# Varying a nanobody against an anti-anti-sigma factor

A serine at the start of a helix sits in the middle of this binding site, between polar loops and a hydrophobic helical surface. It belongs to the target, an anti-anti-sigma regulatory factor (antagonist of anti-sigma factor) from Gammaproteobacteria.

Target sequence: MSVETKSSTDGSVTISIRGQFDFGVVNQFRKAYEAHPQARSFCVDMRQTVRIDSSALGMLLNMRLYLGGNRAKIRIINCSNEIRKIFEIAKFEKSFIIESDADVL

Starting nanobody: EVQLVESGGGLVKPGGSLRLSCAASGFSIGGLMMAWFRQAPGKEREFVSAILGGGNTLYADSVKGRFTISRDNAKNSLYLQMNSLRAEDTAVYYCAAVKYLTAEFFKPESVDYWGQGTLVTVSS

Co-folded model of the target and the binder:
Amino acid sequence: MSVETKSSTDGSVTISIRGQFDFGVVNQFRKAYEAHPQARSFCVDMRQTVRIDSSALGMLLNMRLYLGGNRAKIRIINCSNEIRKIFEIAKFEKSFIIESDADVL
Amino acid sequence: EVQLVESGGGLVKPGGSLRLSCAASGFSIGGLMMAWFRQAPGKEREFVSAILGGGNTLYADSVKGRFTISRDNAKNSLYLQMNSLRAEDTAVYYCAAVKYLTAEFFKPESVDYWGQGTLVTVSS
Repeated sequence: MSVETKSSTDGSVTISIRGQFDFGVVNQFRKAYEAHPQARSFCVDMRQTVRIDSSALGMLLNMRLYLGGNRAKIRIINCSNEIRKIFEIAKFEKSFIIESDADVL
Repeated sequence: EVQLVESGGGLVKPGGSLRLSCAASGFSIGGLMMAWFRQAPGKEREFVSAILGGGNTLYADSVKGRFTISRDNAKNSLYLQMNSLRAEDTAVYYCAAVKYLTAEFFKPESVDYWGQGTLVTVSS
């Protein structure tokens, strides 16, 4: 599993999570968003995310809190249907912009 | 060896209160979904409440406002405070742990570890 970041010229930062999004990547994930204090927005790309544990929900909420709570601009993209349903149950649409997994894989 | 051991069950009158405890050993509960399920006589085991790794809590509609789930990661323990108890709350209460989430993590089939259960009887 891995956590990668890419910056865009529009001021957004994309954090890509490959494999399991679980407690094992907590430090990698935290460093990924803390390293970009100038970012205007963040995008969490889950195209290669196989599964999540309950701590992944907490890590996303901690990211939001760190970035200013309601002022944070965080998109979660390319979720599988299974993971998107988990976010719906957790009411994540109230805290994040969740974009459907489109025809892009 | 992974174990979940519930305690705190007993006989209580309607309107009364009980606090259930669940001690975990052989693993750390921090980062897992911890949950309470219950099974009334002649019924299927049903979801009661859960606490997620981020501290989010979930409640079945039948217990919302009356039950409070909490945990203490330092003591590796899960709790359920049950207030305003009703006859319908009579059941064996089970502590449960779920490692990886699915869209149906509130169903018994998603549970990775079960406790042995503690009986709660609400009767006059």

All structures and binding effects described here were computed, and none was measured. Each mutant was compared with the parent sequence, meaning the best design so far, and its mutations were kept only if it ranked higher. Numbering is sequential along each chain and follows no antibody scheme. Residues belong to the nanobody unless assigned to the target.

## CDR1 and CDR2 around the central serine

The first mutant changed leucine 58 to histidine, at a CDR2 position that only grazed target Ile89. It ranked about level with the parent sequence, so leucine stayed. His58 made no lasting target contact, suggesting that little depended on this side chain.

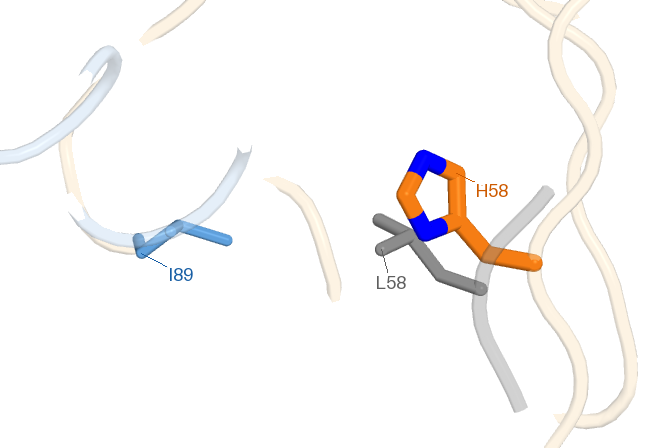
Leucine 58 to histidine beside target Ile89, with the old side chain gray, the new one orange and the target blue. These views use one predicted model apiece and draw its polar contacts as dashes; only those that persist from model to model count as bonds in the text.

In CDR1, glycine 30 to isoleucine was paired with leucine 32 to alanine. Gly30 had no stable contact, and Leu32 brushed the central serine, target Ser54. The mutant outperformed the parent sequence in silico and replaced it. Ile30 packed against target Phe23, while the backbone of residues 31 to 33 gained hydrogen bonds to target Ser54. Either added hydrophobic contact or a less crowded loop could explain the gain.

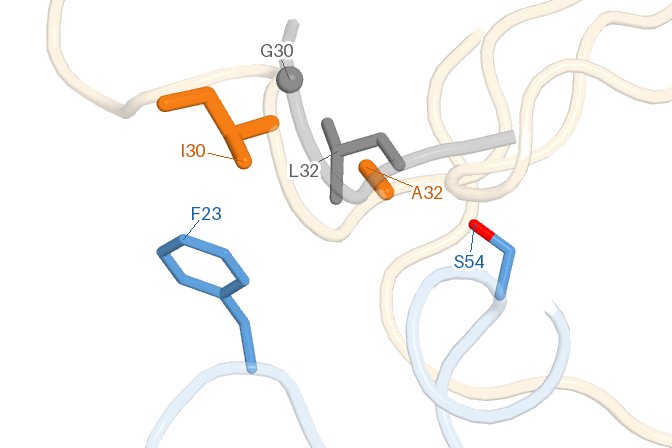
Glycine 30 to isoleucine and leucine 32 to alanine, with target Phe23 and Ser54.

Alanine 32 to tyrosine and glycine 53 to alanine altered residues whose backbones hydrogen-bonded to target Ser54. The calculation disfavored the pair. Both bonds survived, Ala53 touched target Ser54 and Ser55, and Lys99 gained a salt bridge to target Asp53. However, Gly31 lost its bonds to target Ser54, perhaps because the added bulk displaced CDR1.

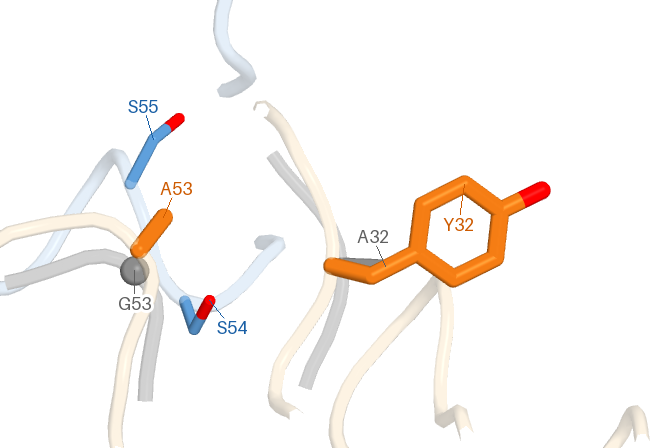
Alanine 32 to tyrosine and glycine 53 to alanine, with target Ser54 and Ser55.

## CDR3 against the target's loops

Alanine 32 to tyrosine next accompanied leucine 101 to threonine. Leu101 shared a backbone hydrogen bond with target Ile52 and nestled among target Ile52, Asp53, Ser54, Leu57 and Ile86. This mutant ranked far lower and could not be placed reliably on the target. A short, polar threonine probably fills that space poorly, though Tyr32 may also have contributed.

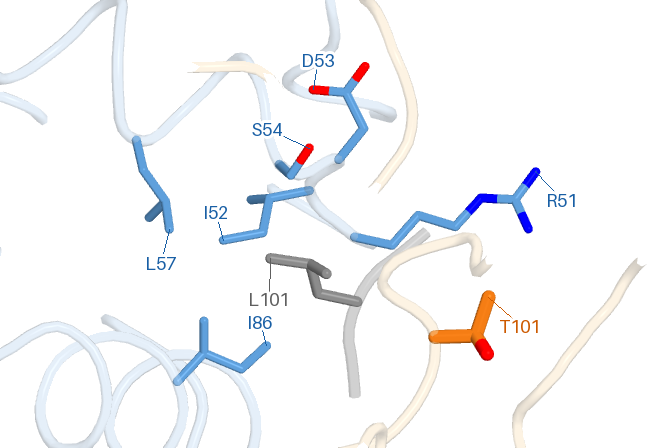
Leucine 101 to threonine, overlaid on the earlier pose, with target Ile52, Leu57 and Ile86 among its neighbors.

Lysine 99 to histidine came with tyrosine 100 to histidine. Lys99 only skimmed target Asp53, whereas Tyr100 lay against target Gln20, Asp22, Arg51, Ile52 and Asp53 and hydrogen-bonded to Asp22. The mutant scored far below the parent sequence. No dependable complex emerged, but histidine's smaller ring may not span these loops.

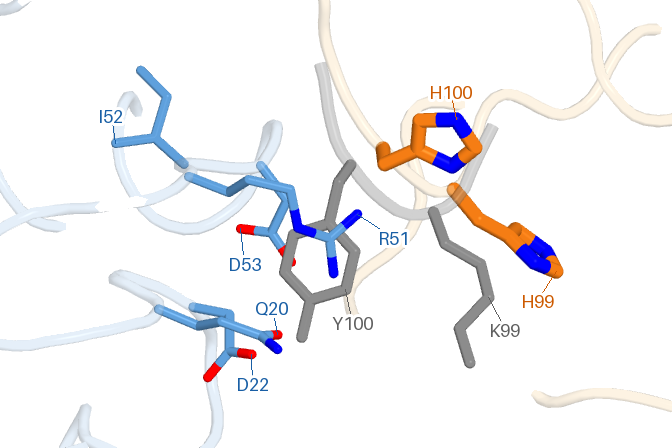
Lysine 99 and tyrosine 100 each to histidine, near target Asp22, Arg51 and Asp53.

Isoleucine 30 to tyrosine and tyrosine 100 to glutamate changed both the contact with target Phe23 and the ring across the loops. A much weaker binder was expected, and its position was uncertain. Glutamate would plausibly be repelled by target Asp22 and Asp53, although Tyr30's share is unknown.

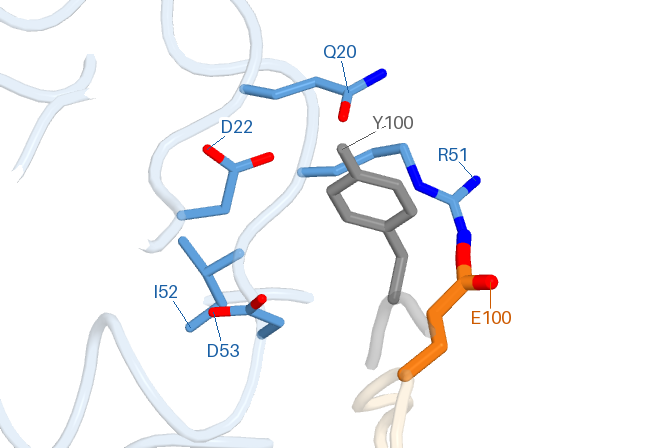
Tyrosine 100 to glutamate, near target Asp22, Arg51 and Asp53.

Tyrosine 100 to aspartate was combined with alanine 103 to lysine. Ala103 rested against target Lys85, its backbone hydrogen-bonded to target Glu82. The calculation strongly disfavored this mutant and gave no trustworthy binding mode. An acid near the target's aspartates and a long cation near its Lys85 could both be costly.

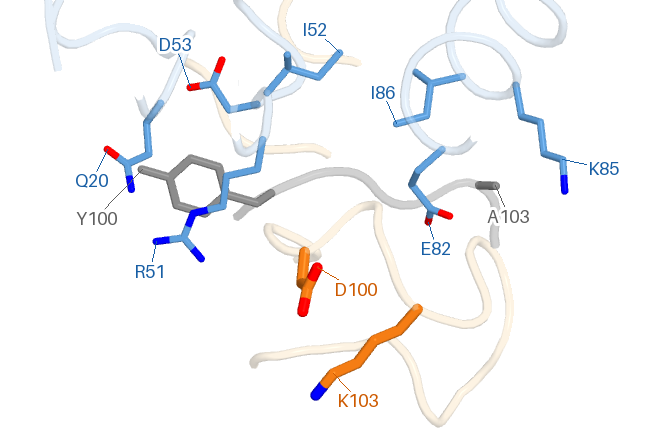
Tyrosine 100 to aspartate and alanine 103 to lysine, overlaid on the earlier pose near target Asp53, Glu82 and Lys85.

Glycine 31 to arginine, where the backbone bonded to target Ser54, was tested with tyrosine 100 to glutamine. The pair underperformed badly in silico, leaving the complex unresolved. Glutamine can form hydrogen bonds but lacks a broad aromatic face, and arginine may have distorted CDR1.

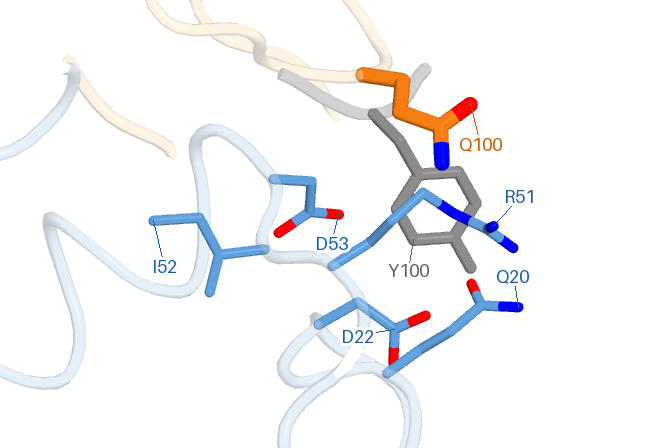
Tyrosine 100 to glutamine, near target Gln20, Asp22 and Arg51.

## The helix bearing target Glu82 and Ile89

Alanine 103 to arginine was made alone, beside target Glu82 and Lys85. It ranked far lower, even though Arg103 kept the backbone bond and added packing and a salt bridge with target Glu82. These contacts do not explain the result, and they show why a modelled salt bridge is no guarantee of improvement.

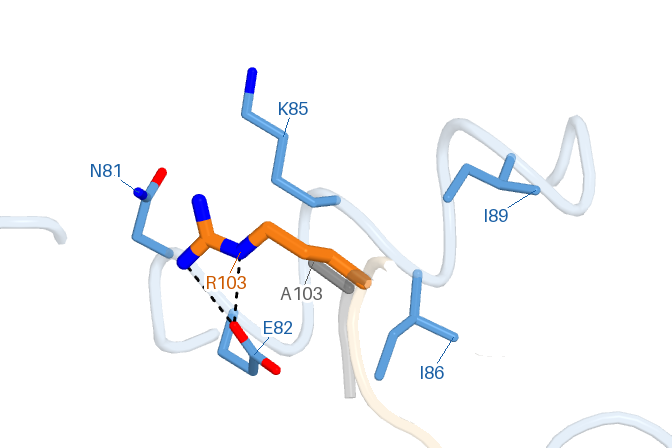
Alanine 103 to arginine, near target Glu82 and Lys85.

Lysine 99 to arginine and phenylalanine 105 to isoleucine replaced a light contact with target Asp53 and a ring resting on target Ile89. The mutant scored above the parent sequence, and both mutations were carried forward. Arg99 grazed target Asp53 and Ser54, and Ile105 still met target Ile89. Asn56 gained a hydrogen bond to the backbone of target Ala90, while CDR1 lost some bonds to target Ser54, suggesting a shift in how the nanobody sat.

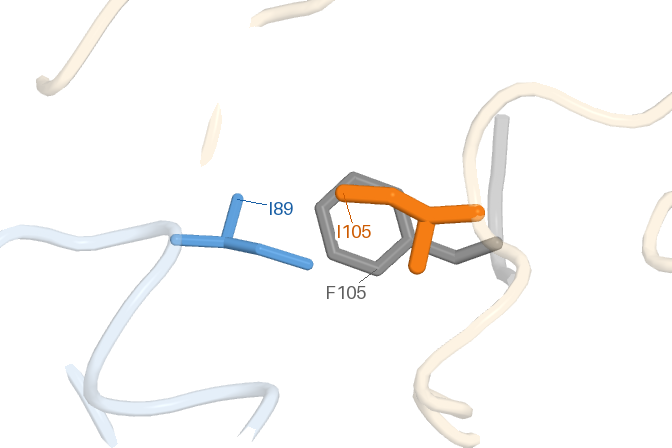
Phenylalanine 105 to isoleucine, with target Ile89.

Isoleucine 105 to phenylalanine then put the ring back against target Ile89 while retaining Arg99. This reversion ranked lower, showing that Ile105 itself contributed. CDR1 regained hydrogen bonds, but Leu52 lost contact with target Leu57, and Asn56 with target Ala90. The smaller isoleucine may let CDR2 settle closer.

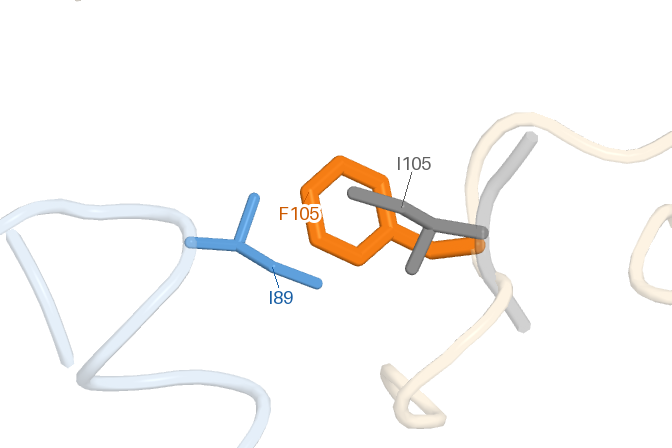
Isoleucine 105 to phenylalanine, with target Ile89.

Threonine 102 to glutamate altered a residue in light contact with target Glu82 and Ile86. The mutant was expected to be a far weaker binder, and no reliable placement was found. Repulsion from target Glu82 is a plausible cause.

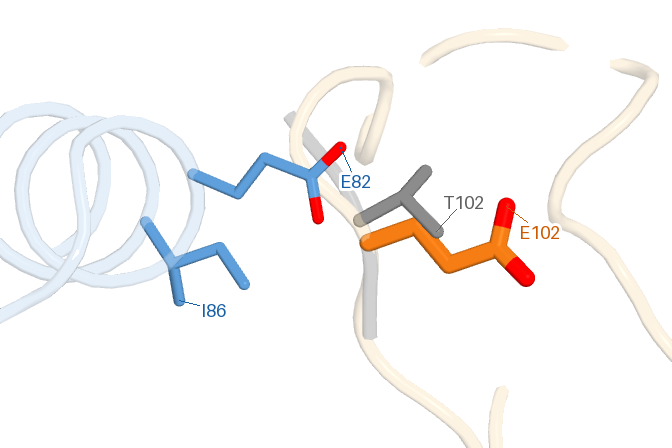
Threonine 102 to glutamate, with target Glu82 and Ile86.

## The central serine and its flanks

Alanine 32 to valine enlarged a residue that now only brushed target Ser54. The calculation strongly disfavored it. Val32 touched the target just as lightly, but Gly31 lost its backbone bond to target Ser54. Together with the leucine and tyrosine variants, this suggests that CDR1 needs a small residue here to hold its shape.

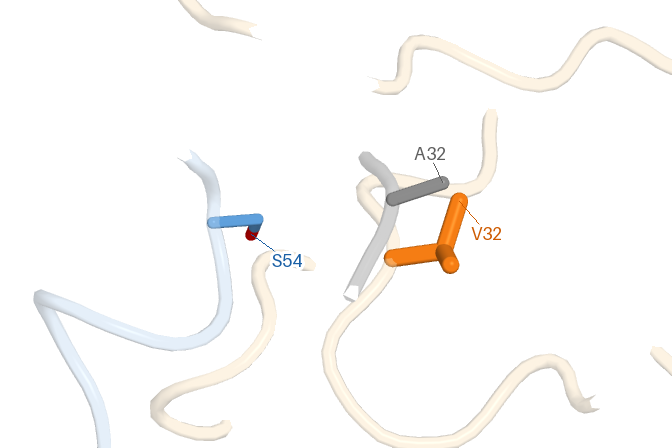
Alanine 32 to valine, with target Ser54.

Glycine 31 to glutamine and alanine 103 to tryptophan changed residues whose backbones bonded to target Ser54 and Glu82, respectively. The mutant scored far below the parent sequence. Gln31 reached target Phe23 and Trp103 lay against target Glu82 and Lys85, but both hydrogen bonds disappeared. The added packing apparently did not compensate.

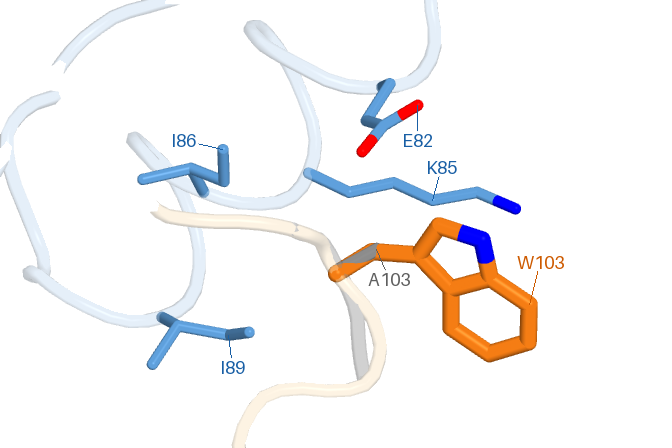
Alanine 103 to tryptophan, near target Glu82 and Lys85.

Methionine 33 to isoleucine was paired with tyrosine 100 to arginine. Met33 skimmed target Ser54, and Tyr100 now hydrogen-bonded to both target Gln20 and Asp22. The pair ranked far lower, with no credible complex. Despite the nearby aspartates, a positive charge seemed no substitute for the ring, though Ile33 could share the blame.

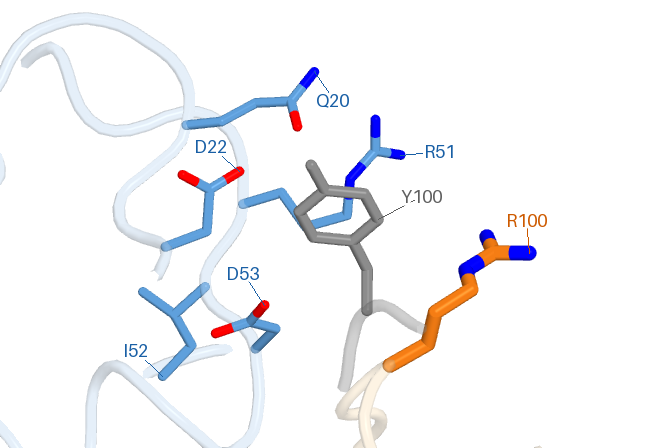
Tyrosine 100 to arginine, near target Gln20, Asp22 and Asp53.

Isoleucine 51 to glutamine, at the fringe of target Ser54, accompanied tyrosine 100 to tryptophan. This mutant underperformed in silico. Trp100 covered the same target residues without tyrosine's hydrogen bonds, and Gly31 lost its bond to target Ser54. The decline was milder than in other position 100 mutants, consistent with a preference for a large aromatic ring.

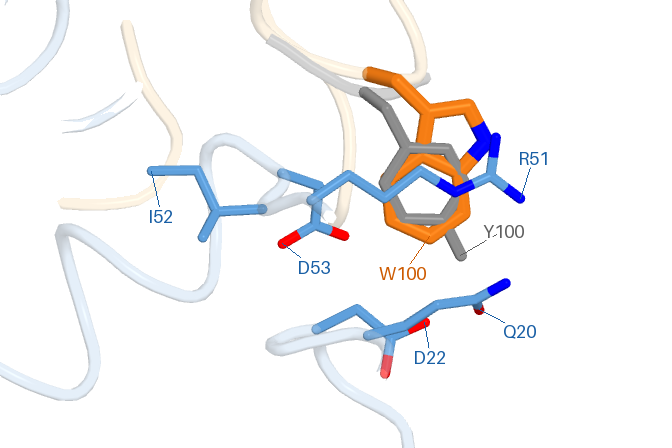
Tyrosine 100 to tryptophan, near target Gln20, Asp22 and Arg51.

## CDR2 and the helical surface

Asparagine 56 to isoleucine replaced the side chain that hydrogen-bonded to the backbone of target Ala90. The calculation favored this mutant, which became the parent sequence. Ile56 packed against target Leu57 and Leu61. Burying these leucines was probably worth more than a hydrogen bond that water could also supply.

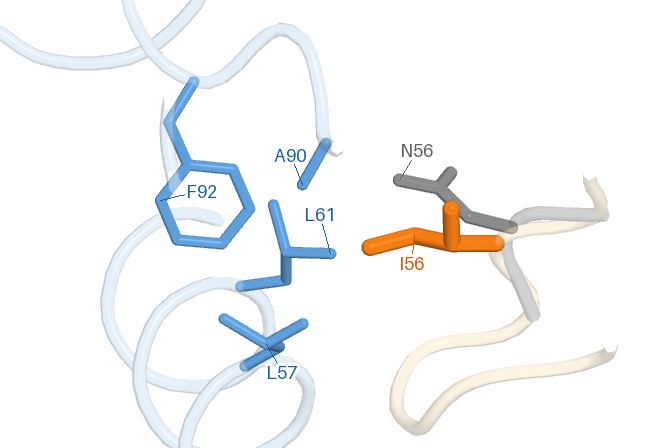
Asparagine 56 to isoleucine, with target Leu57, Leu61, Ala90 and Phe92.

Isoleucine 56 to phenylalanine and alanine 103 to aspartate changed that leucine contact and the residue bonded to target Glu82. A much weaker binder was expected. Phe56 left the leucines for target Ala90. Asp103 formed a salt bridge with target Lys85 but lost the backbone bond and sat near the like charge of target Glu82. Either mutation could account for the decline.

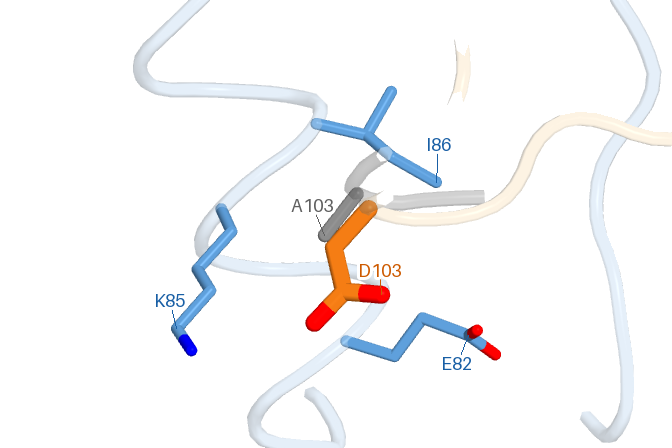
Alanine 103 to aspartate, with target Glu82, Lys85 and Ile86.

Methionine 33 to glutamate and isoleucine 51 to asparagine replaced hydrophobic residues that scarcely reached target Ser54. The mutant ranked lower, and neither new residue held a target contact. Although contacts appeared elsewhere, Gly53 lost its bonds to target Ser54, and Ile56 lost target Leu61. The original side chains may support the loops from within.

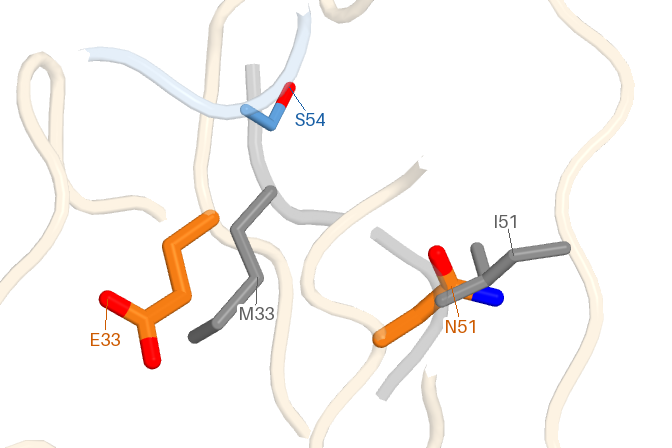
Methionine 33 to glutamate and isoleucine 51 to asparagine, with target Ser54.

## The whole interface

The best design carried glycine 30 to isoleucine, leucine 32 to alanine, asparagine 56 to isoleucine, lysine 99 to arginine and phenylalanine 105 to isoleucine. It ranked far higher than the start, and its interface was predicted with confidence.

Final nanobody: EVQLVESGGGLVKPGGSLRLSCAASGFSIIGAMMAWFRQAPGKEREFVSAILGGGITLYADSVKGRFTISRDNAKNSLYLQMNSLRAEDTAVYYCAAVRYLTAEIFKPESVDYWGQGTLVTVSS

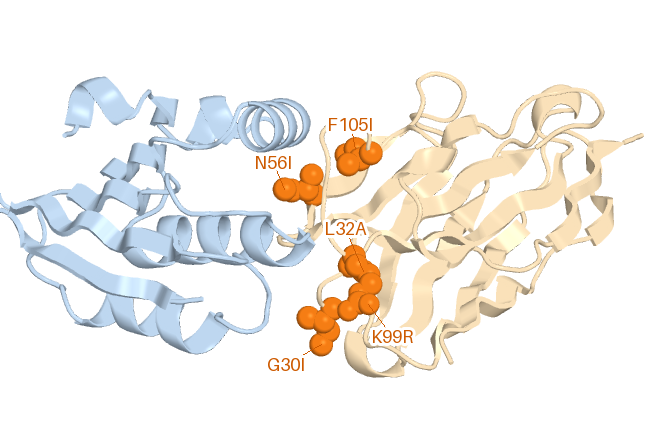
The final complex, with the target pale blue, the nanobody pale orange and side chains that differ from the start as orange spheres.

For this target, the predictions favored a core of Tyr100 across the polar loops and Leu101 reaching target Leu57 and Ile86, although neither was mutated alone. Around it they favored aliphatic side chains: Ile56 on target Leu57 and Leu61, Ile105 on target Ile89 and, less certainly, Ile30 on target Phe23.

Where the backbone approached the target, they favored small residues: Gly31, Ala32 and Gly53 near target Ser54, and Ala103 beside target Glu82, with the clearest evidence for the alanines. They argued against adding bulk at these positions, replacing Tyr100, making positions 33 and 51 both polar, or placing an acid near target Glu82.